Q: A phenylalanine on one helix of this protein adenylyltransferase sits among the side chains of a nanobody designed against it. I'd like to go through edits to that nanobody.

The target sequence is: MHPVIREKIPEIGRIAARHRVKRLGVFGSATGDRFDPASSDIDFVVEFEPMAPVEHARAYFGLAEDLARAFGREVDLVELSAVRNPFFRRSVEETCRDIYAVA

The starting nanobody is: QVQLVESGGGLVQAGGSLRLSCAASGFTDDLQYVAWFRRAPGKEREFVAAIDLRSDSTFYTDSVKGRFTISRDHAKNTVSLQMNSLRPEDTAVYYCATNFPLTGKLYWGQGTRVTVSA

Predicted structure:
Amino acid sequence: MHPVIREKIPEIGRIAARHRVKRLGVFGSATGDRFDPASSDIDFVVEFEPMAPVEHARAYFGLAEDLARAFGREVDLVELSAVRNPFFRRSVEETCRDIYAVA
Amino acid sequence: QVQLVESGGGLVQAGGSLRLSCAASGFTDDLQYVAWFRRAPGKEREFVAAIDLRSDSTFYTDSVKGRFTISRDHAKNTVSLQMNSLRPEDTAVYYCATNFPLTGKLYWGQGTRVTVSA
Repeated sequence: MHPVIREKIPEIGRIAARHRVKRLGVFGSATGDRFDPASSDIDFVVEFEPMAPVEHARAYFGLAEDLARAFGREVDLVELSAVRNPFFRRSVEETCRDIYAVA
Repeated sequence: QVQLVESGGGLVQAGGSLRLSCAASGFTDDLQYVAWFRRAPGKEREFVAAIDLRSDSTFYTDSVKGRFTISRDHAKNTVSLQMNSLRPEDTAVYYCATNFPLTGKLYWGQGTRVTVSA
């Protein structure tokens, strides 16, 4: 995991808790040696706590906005439950590194 | 490719109405939400309303319930925010946003300014 991400884990934890996140991970280039801290997007995978649809919409966009602000760059925010493509799902699962989880 | 353009902002007296529109281009059928956010001067951007594009279910933050209505025009592929009984505290730049659940990509418009004078 790139140091840029590792050093922000405490802030990411506060952001995740604020949006009722159950699990948050990173995948793709953010987990490898080729991550470019100046230009790479950061791909997040999220699972939320169960919530009403209005809360989900607010949480999804609010989490993405807060993460983008924390890193000063665009982020992608994937929910695996919404992914139908089995190759993409497998790719996320193979590269994913958890950075926040509720016990 | 994917673009969101807001329109309909302007200056209005308290108690008045405005209708904002969010026009989308380059989108496919895989979008989940269209949401409206607003940012008042000196404040963080806050959620206002959303519509689920599959169910047409609508959602509102408490401060706008009963005054704002989000709706979808399937023929024009637009989402509108009807804002009634406007108050000075509704003054903000209003942004529409959408998400692409297949890739996790989010898209934000450039914003449209709404000013409500006392």

A: That residue is the target's Phe61. Every structure here, and whether each edit helps or hurts binding, is a computed prediction that no measurement has confirmed. Each trial is compared with the baseline, the best design so far.

Q: The first trial is A97Y. The binder's Ala97, in CDR3, rests against target Phe61. What does tyrosine do there?

A: The design ranks worse, and its placement on the target becomes uncertain. A large ring probably doesn't fit where a methyl group already reaches Phe61.

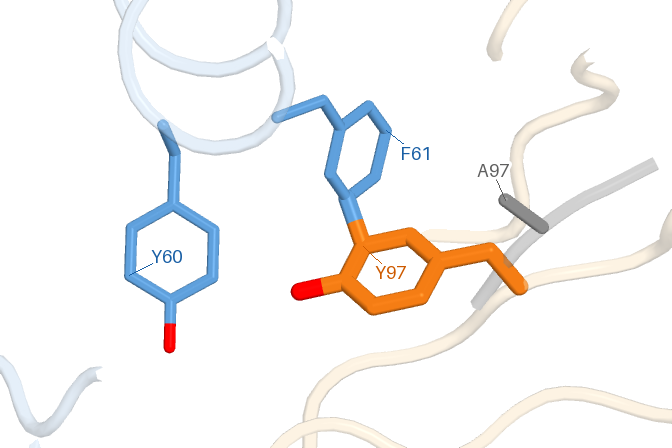
A97Y beside target Tyr60 and Phe61, with the old side chain in gray, the new one in orange and target residues in blue. In every panel, a dashed line is a polar contact in that particular model; the text goes by what most predictions agree on, which may be fewer bonds.

Q: What about Y33V/F59D? Tyr33 in CDR1 hydrogen-bonds to target His56 and touches Ala57 and Phe61, while Phe59 in CDR2 covers target Pro53 and Val54.

A: Predicted affinity falls. Val33 reaches only target Ala57. Asp59 keeps target Val54 and forms a salt bridge with Arg58, and the binder's Glu44 pairs with target Arg69. The new charge pairs seem not to repay the lost aromatic packing and hydrogen bond.

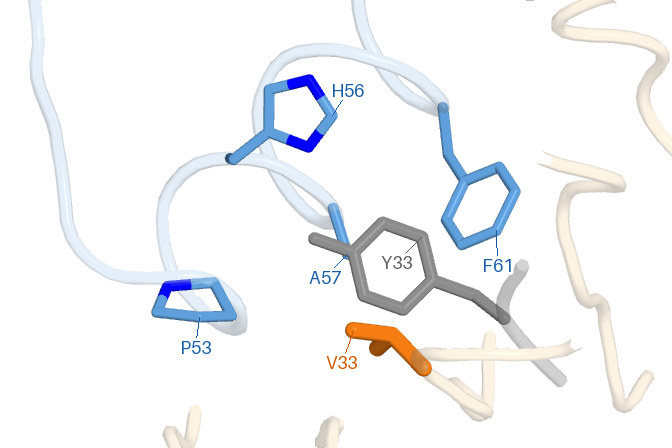
Y33V near target Pro53, His56, Ala57 and Phe61.

Q: N99L/L106Y changes CDR3. Both old residues touch target Tyr60 and Phe61, and Leu106 also meets target Ala64. How does it fare?

A: It ranks worse, with no reliable bound arrangement. Crowding around the target's rings is plausible, but either edit could be responsible.

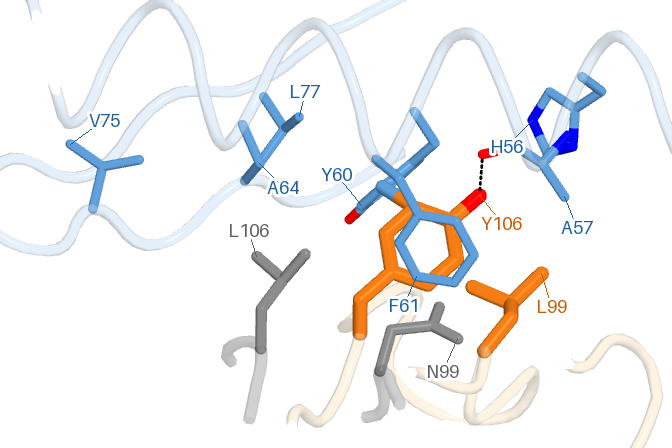
N99L/L106Y among target Tyr60, Phe61, Ala64 and Leu77.

Q: And Y33E/L106V, replacing the tyrosine on target His56, Ala57 and Phe61 and the leucine on target Tyr60, Phe61 and Ala64?

A: The modelled interaction gets weaker. Val106 keeps the leucine's partners, whereas Glu33 retains only target Phe61. That points toward the loss of the tyrosine, though this trial alone can't separate the edits.

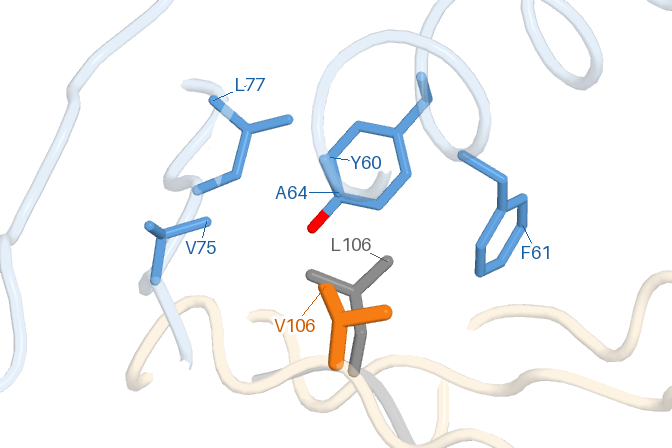
L106V with target Tyr60, Phe61, Ala64, Val75 and Leu77.

Q: The binder's Ala35, in CDR1, also lies against target Phe61. What happens with A35R?

A: Predicted affinity falls steeply, and no dependable pose emerges. A long, charged side chain is probably hard to accommodate in this close, nonpolar contact.

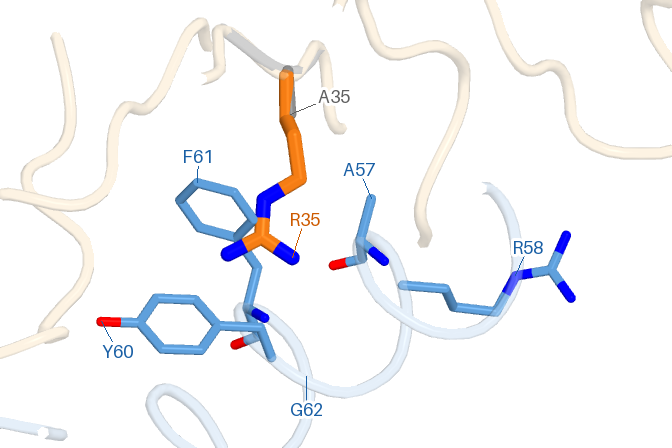
A35R laid onto the baseline's pose, near target Ala57, Arg58, Tyr60 and Phe61.

Q: How about F59W/N99S? Phe59 sits on target Pro53 and Val54, and Asn99 on target Tyr60 and Phe61.

A: That pair ranks far worse. The complex is too uncertain to read contacts from. Tryptophan may be too bulky, serine too short, or both.

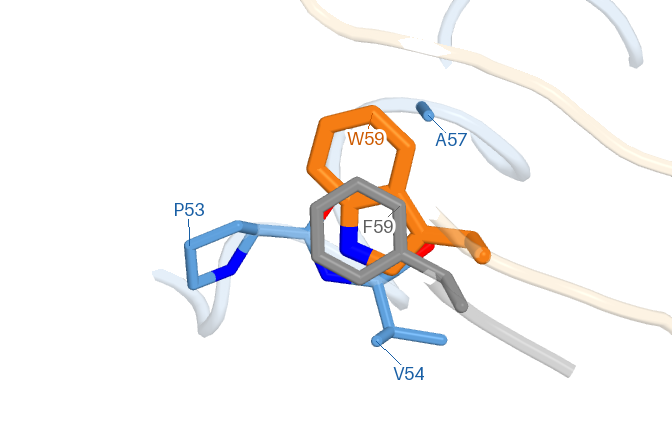
F59W beside target Pro53, Val54 and Ala57.

Q: In R54I/P101L, the binder's Arg54 in CDR2 starts near the like-charged target Arg84, and Pro101 in CDR3 grazes target Ala82 and Val83. What follows?

A: A weaker modelled interaction. Ile54 has no lasting partner, and Leu101 settles against target Ala82. The binder's Asn99 gains a hydrogen bond to target Tyr60, and its Lys105 a salt bridge to target Glu74. These contacts don't explain the decline; perhaps proline helps hold the loop's shape.

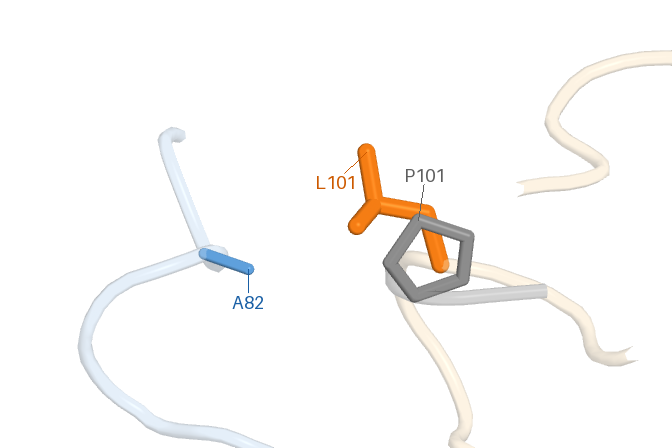
P101L next to target Ala82.

Q: What does N99Y do by itself, where the asparagine meets target Tyr60 and Phe61?

A: Predicted affinity drops sharply, and the nanobody has no well-defined placement. Designs with leucine or serine here also lose ground, albeit alongside other edits, so asparagine's particular size and polarity may suit this spot.

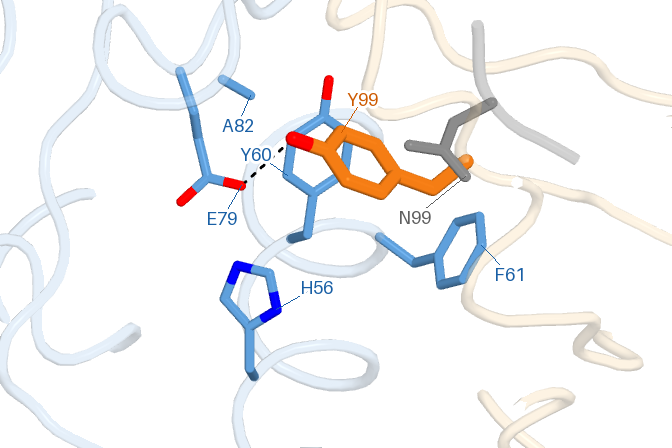
N99Y among target His56, Tyr60, Phe61 and Glu79.

Q: Gln32 in CDR1 only brushes target His56 and Glu79. What comes of Q32N?

A: The design ranks far worse and lacks a trustworthy pose. Such faint contacts don't account for that. The glutamine might support the binder's own loops.

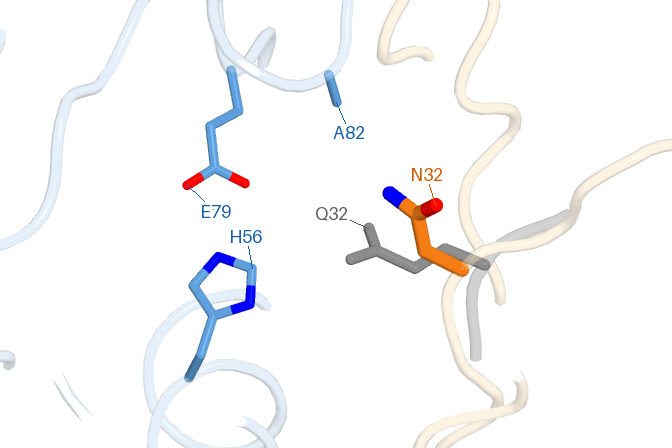
Q32N near target His56, Glu79 and Ala82.

Q: And L106V alone, at the leucine touching target Tyr60, Phe61 and Ala64?

A: Predicted affinity rises, and this becomes the baseline. Valine has the same partners, so the contacts offer no clear reason, but a shorter hydrophobic side chain may fit with less strain. This also implicates Y33E in the earlier pair's decline.

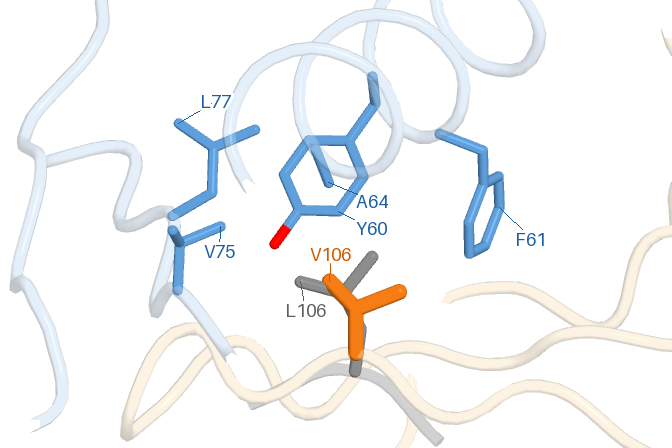
L106V facing target Tyr60, Phe61 and Ala64.

Q: With Val106 carried forward, what about A35L/F59I? Ala35 touches target Phe61, and Phe59 touches target Pro53 and Val54.

A: It ranks worse. Leu35 still meets target Phe61, while Ile59 keeps only target Val54. Salt bridges shift too: binder Arg39 loses target Glu65, and binder Glu44 gains target Arg69. Extra bulk at position 35 may nudge the interface, though neither edit is isolated.

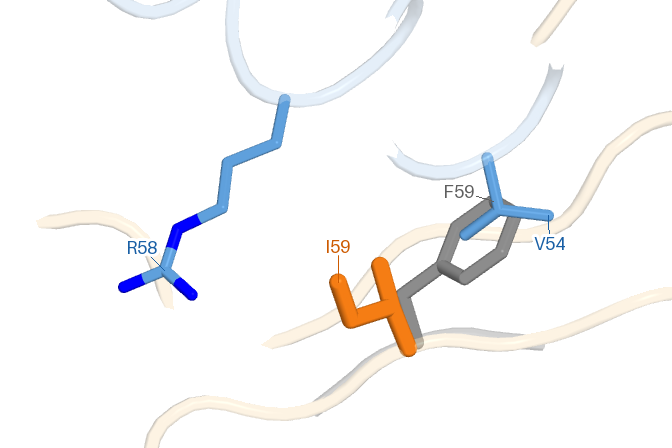
F59I near target Val54 and Arg58, with the old binder laid onto the new pose.

Q: Suppose the only edit is F59E, at that same ring over target Pro53 and Val54?

A: The modelled interaction weakens. Glu59 touches target Val54 and forms a salt bridge with Arg58, just as aspartate does. An exposed charge pair is apparently a poor trade for nonpolar cover here.

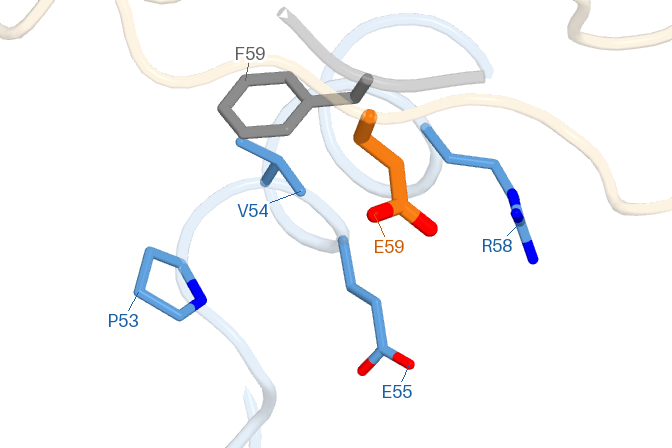
F59E with target Pro53, Val54, Glu55 and Arg58.

Q: In T58A/K105R, the binder's Thr58 in CDR2 has no regular target partner, and Lys105 in CDR3 forms salt bridges with target Asp41 and Asp76. What is the result?

A: The ranking is about level, so the baseline stays. Ala58 remains out of contact, and Arg105 keeps both aspartates and adds target Glu74. Either positive side chain seems to serve this acidic patch.

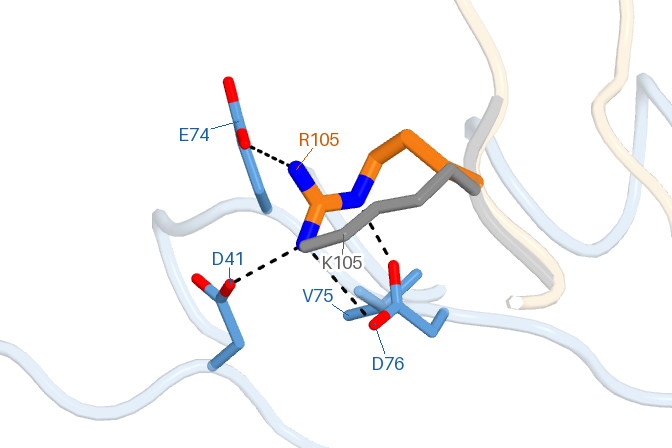
K105R beside target Asp41, Glu74 and Asp76.

Q: Leu102 in CDR3 just skims target Phe88. How does L102V do?

A: Predicted affinity is essentially unchanged, and the edit is set aside. Valine skims the same ring, and binder Arg54 comes near target Arg84. There is probably little contact here to gain or lose.

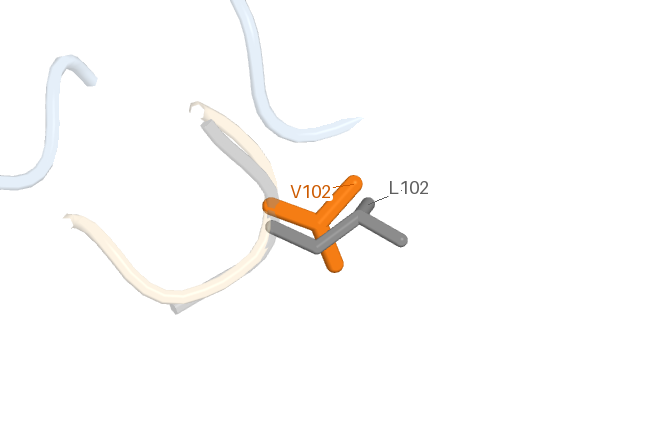
L102V, with no target residue close enough to draw.

Q: And L102I, at that same light contact with target Phe88?

A: It ranks about the same and isn't kept. Isoleucine also hardly reaches the ring, which suggests a tolerant edge position in this baseline.

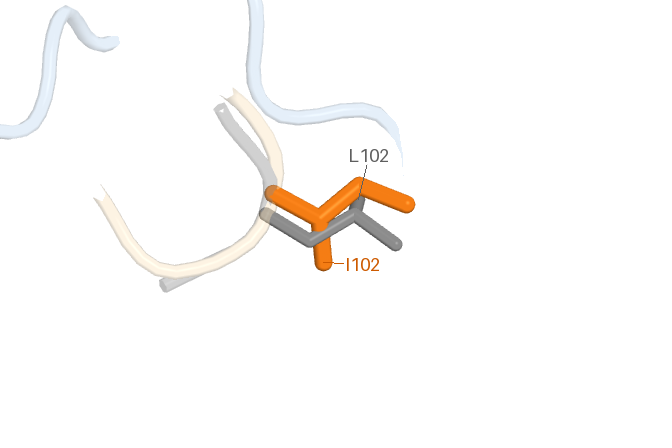
L102I, with no target residue within drawing distance.

Q: Y33I/G104R replaces the tyrosine on target His56, Ala57 and Phe61, plus a CDR3 glycine whose backbone hydrogen-bonds to that of target Leu77. What happens?

A: The modelled interaction gets much weaker, with no credible pose. Pairing with the target's strand may leave no room for a side chain at position 104, and losing Tyr33 could contribute as well.

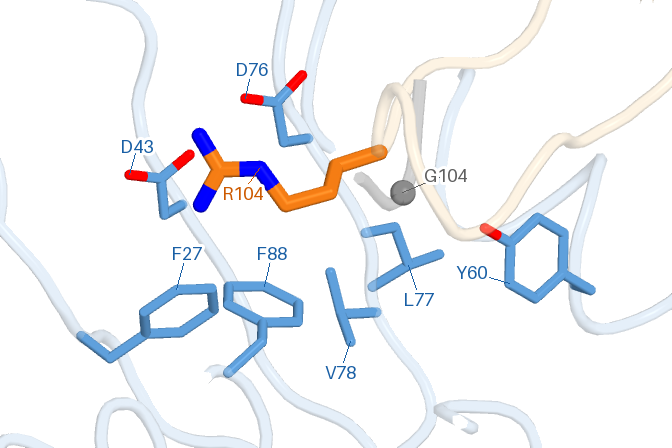
G104R among target Tyr60, Asp76, Leu77, Val78 and Phe88.

Q: What about F59L, again at the ring on target Pro53 and Val54?

A: This one ranks better and joins Val106 in the baseline. Leu59 lies against target Val54, Glu55 and Arg58. Binder Tyr33 gains packing and a hydrogen bond to the backbone of target Pro53, and binder Phe37 reaches target Gly62, although binder Phe47 leaves target Val54. Leucine may preserve the nonpolar cover that acids lack while fitting more easily than a ring. Isoleucine, seen only with A35L, gives no clean comparison.

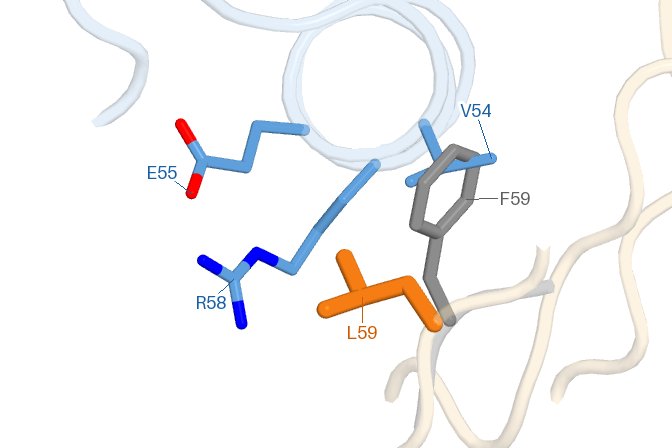
F59L near target Val54, Glu55 and Arg58, with the old binder laid onto the new pose.

Q: V106L restores leucine where valine touches target Tyr60, Phe61 and Ala64. How does that go on this baseline?

A: Predicted affinity falls a long way, so valine stays. Leucine has the same partners, but binder Tyr33 no longer packs against target Pro53, nor binder Phe37 against target Gly62. The longer side chain may hold the surfaces slightly apart.

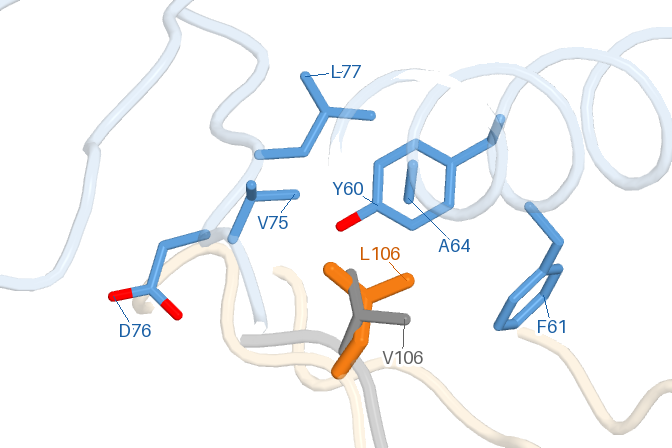
V106L with target Tyr60, Phe61, Ala64 and Leu77.

Q: And F100N/L102V in CDR3? Phe100 has no consistent target contact, and Leu102 now leans on target Arg84.

A: The modelled interaction gets stronger, and both edits are kept. Asn100 lightly touches target Tyr60, and Val102 rests on target Ala82 and Val83. Binder Phe47 gains target Val54 and Ala57, Leu59 takes over target Pro53 from binder Tyr33, and binder Phe37 leaves target Gly62. The loop may be seating differently. L102V alone is neutral on an earlier baseline, so the gain could come from F100N or from the combination.

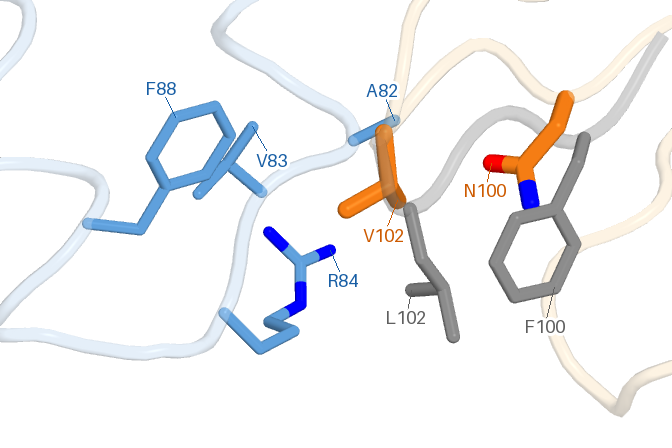
F100N/L102V near target Ala82, Val83, Arg84 and Phe88.

Q: Which design is best overall?

A: The one carrying F59L/F100N/L102V/L106V, which ranks far better than the start and has a confidently predicted interface.

Its sequence is: QVQLVESGGGLVQAGGSLRLSCAASGFTDDLQYVAWFRRAPGKEREFVAAIDLRSDSTLYTDSVKGRFTISRDHAKNTVSLQMNSLRPEDTAVYYCATNNPVTGKVYWGQGTRVTVSA

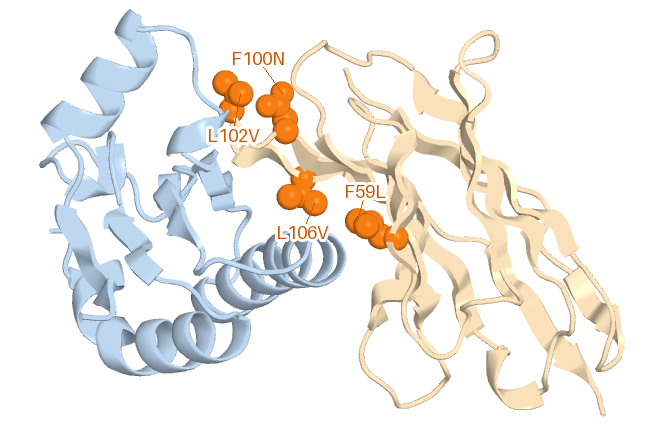
The whole final complex, with the target in pale blue, the binder in pale orange and side chains that differ from the start as orange spheres.

Q: So what does this target want from a binder?

A: The predictions favor a close fit around target Phe61, built from the binder's aromatic Tyr33 and Phe37, small Ala35 and Ala97, Asn99 and compact Val106. Tyr33 also hydrogen-bonds to target His56. Nearby, they favor nonpolar cover for target Pro53 and Val54, supplied by binder Leu59 with help from Phe47.

Along CDR3, the backbones of Pro101 and Gly104 bond to target Glu79 and Leu77 respectively, Asn100 and Val102 are favored together, and a positive residue at 105 faces target Asp41 and Asp76. In the framework, Arg45 pairs with target Glu65, and Thr61 hydrogen-bonds to target Arg58.

The predictions disfavor extra bulk at binder positions 35, 97, 99 and 106, an acid at 59, and shortening Gln32. Every design replacing Tyr33 also ranks worse. An added salt bridge is no guarantee of higher predicted affinity here, where side-chain fit appears to matter more.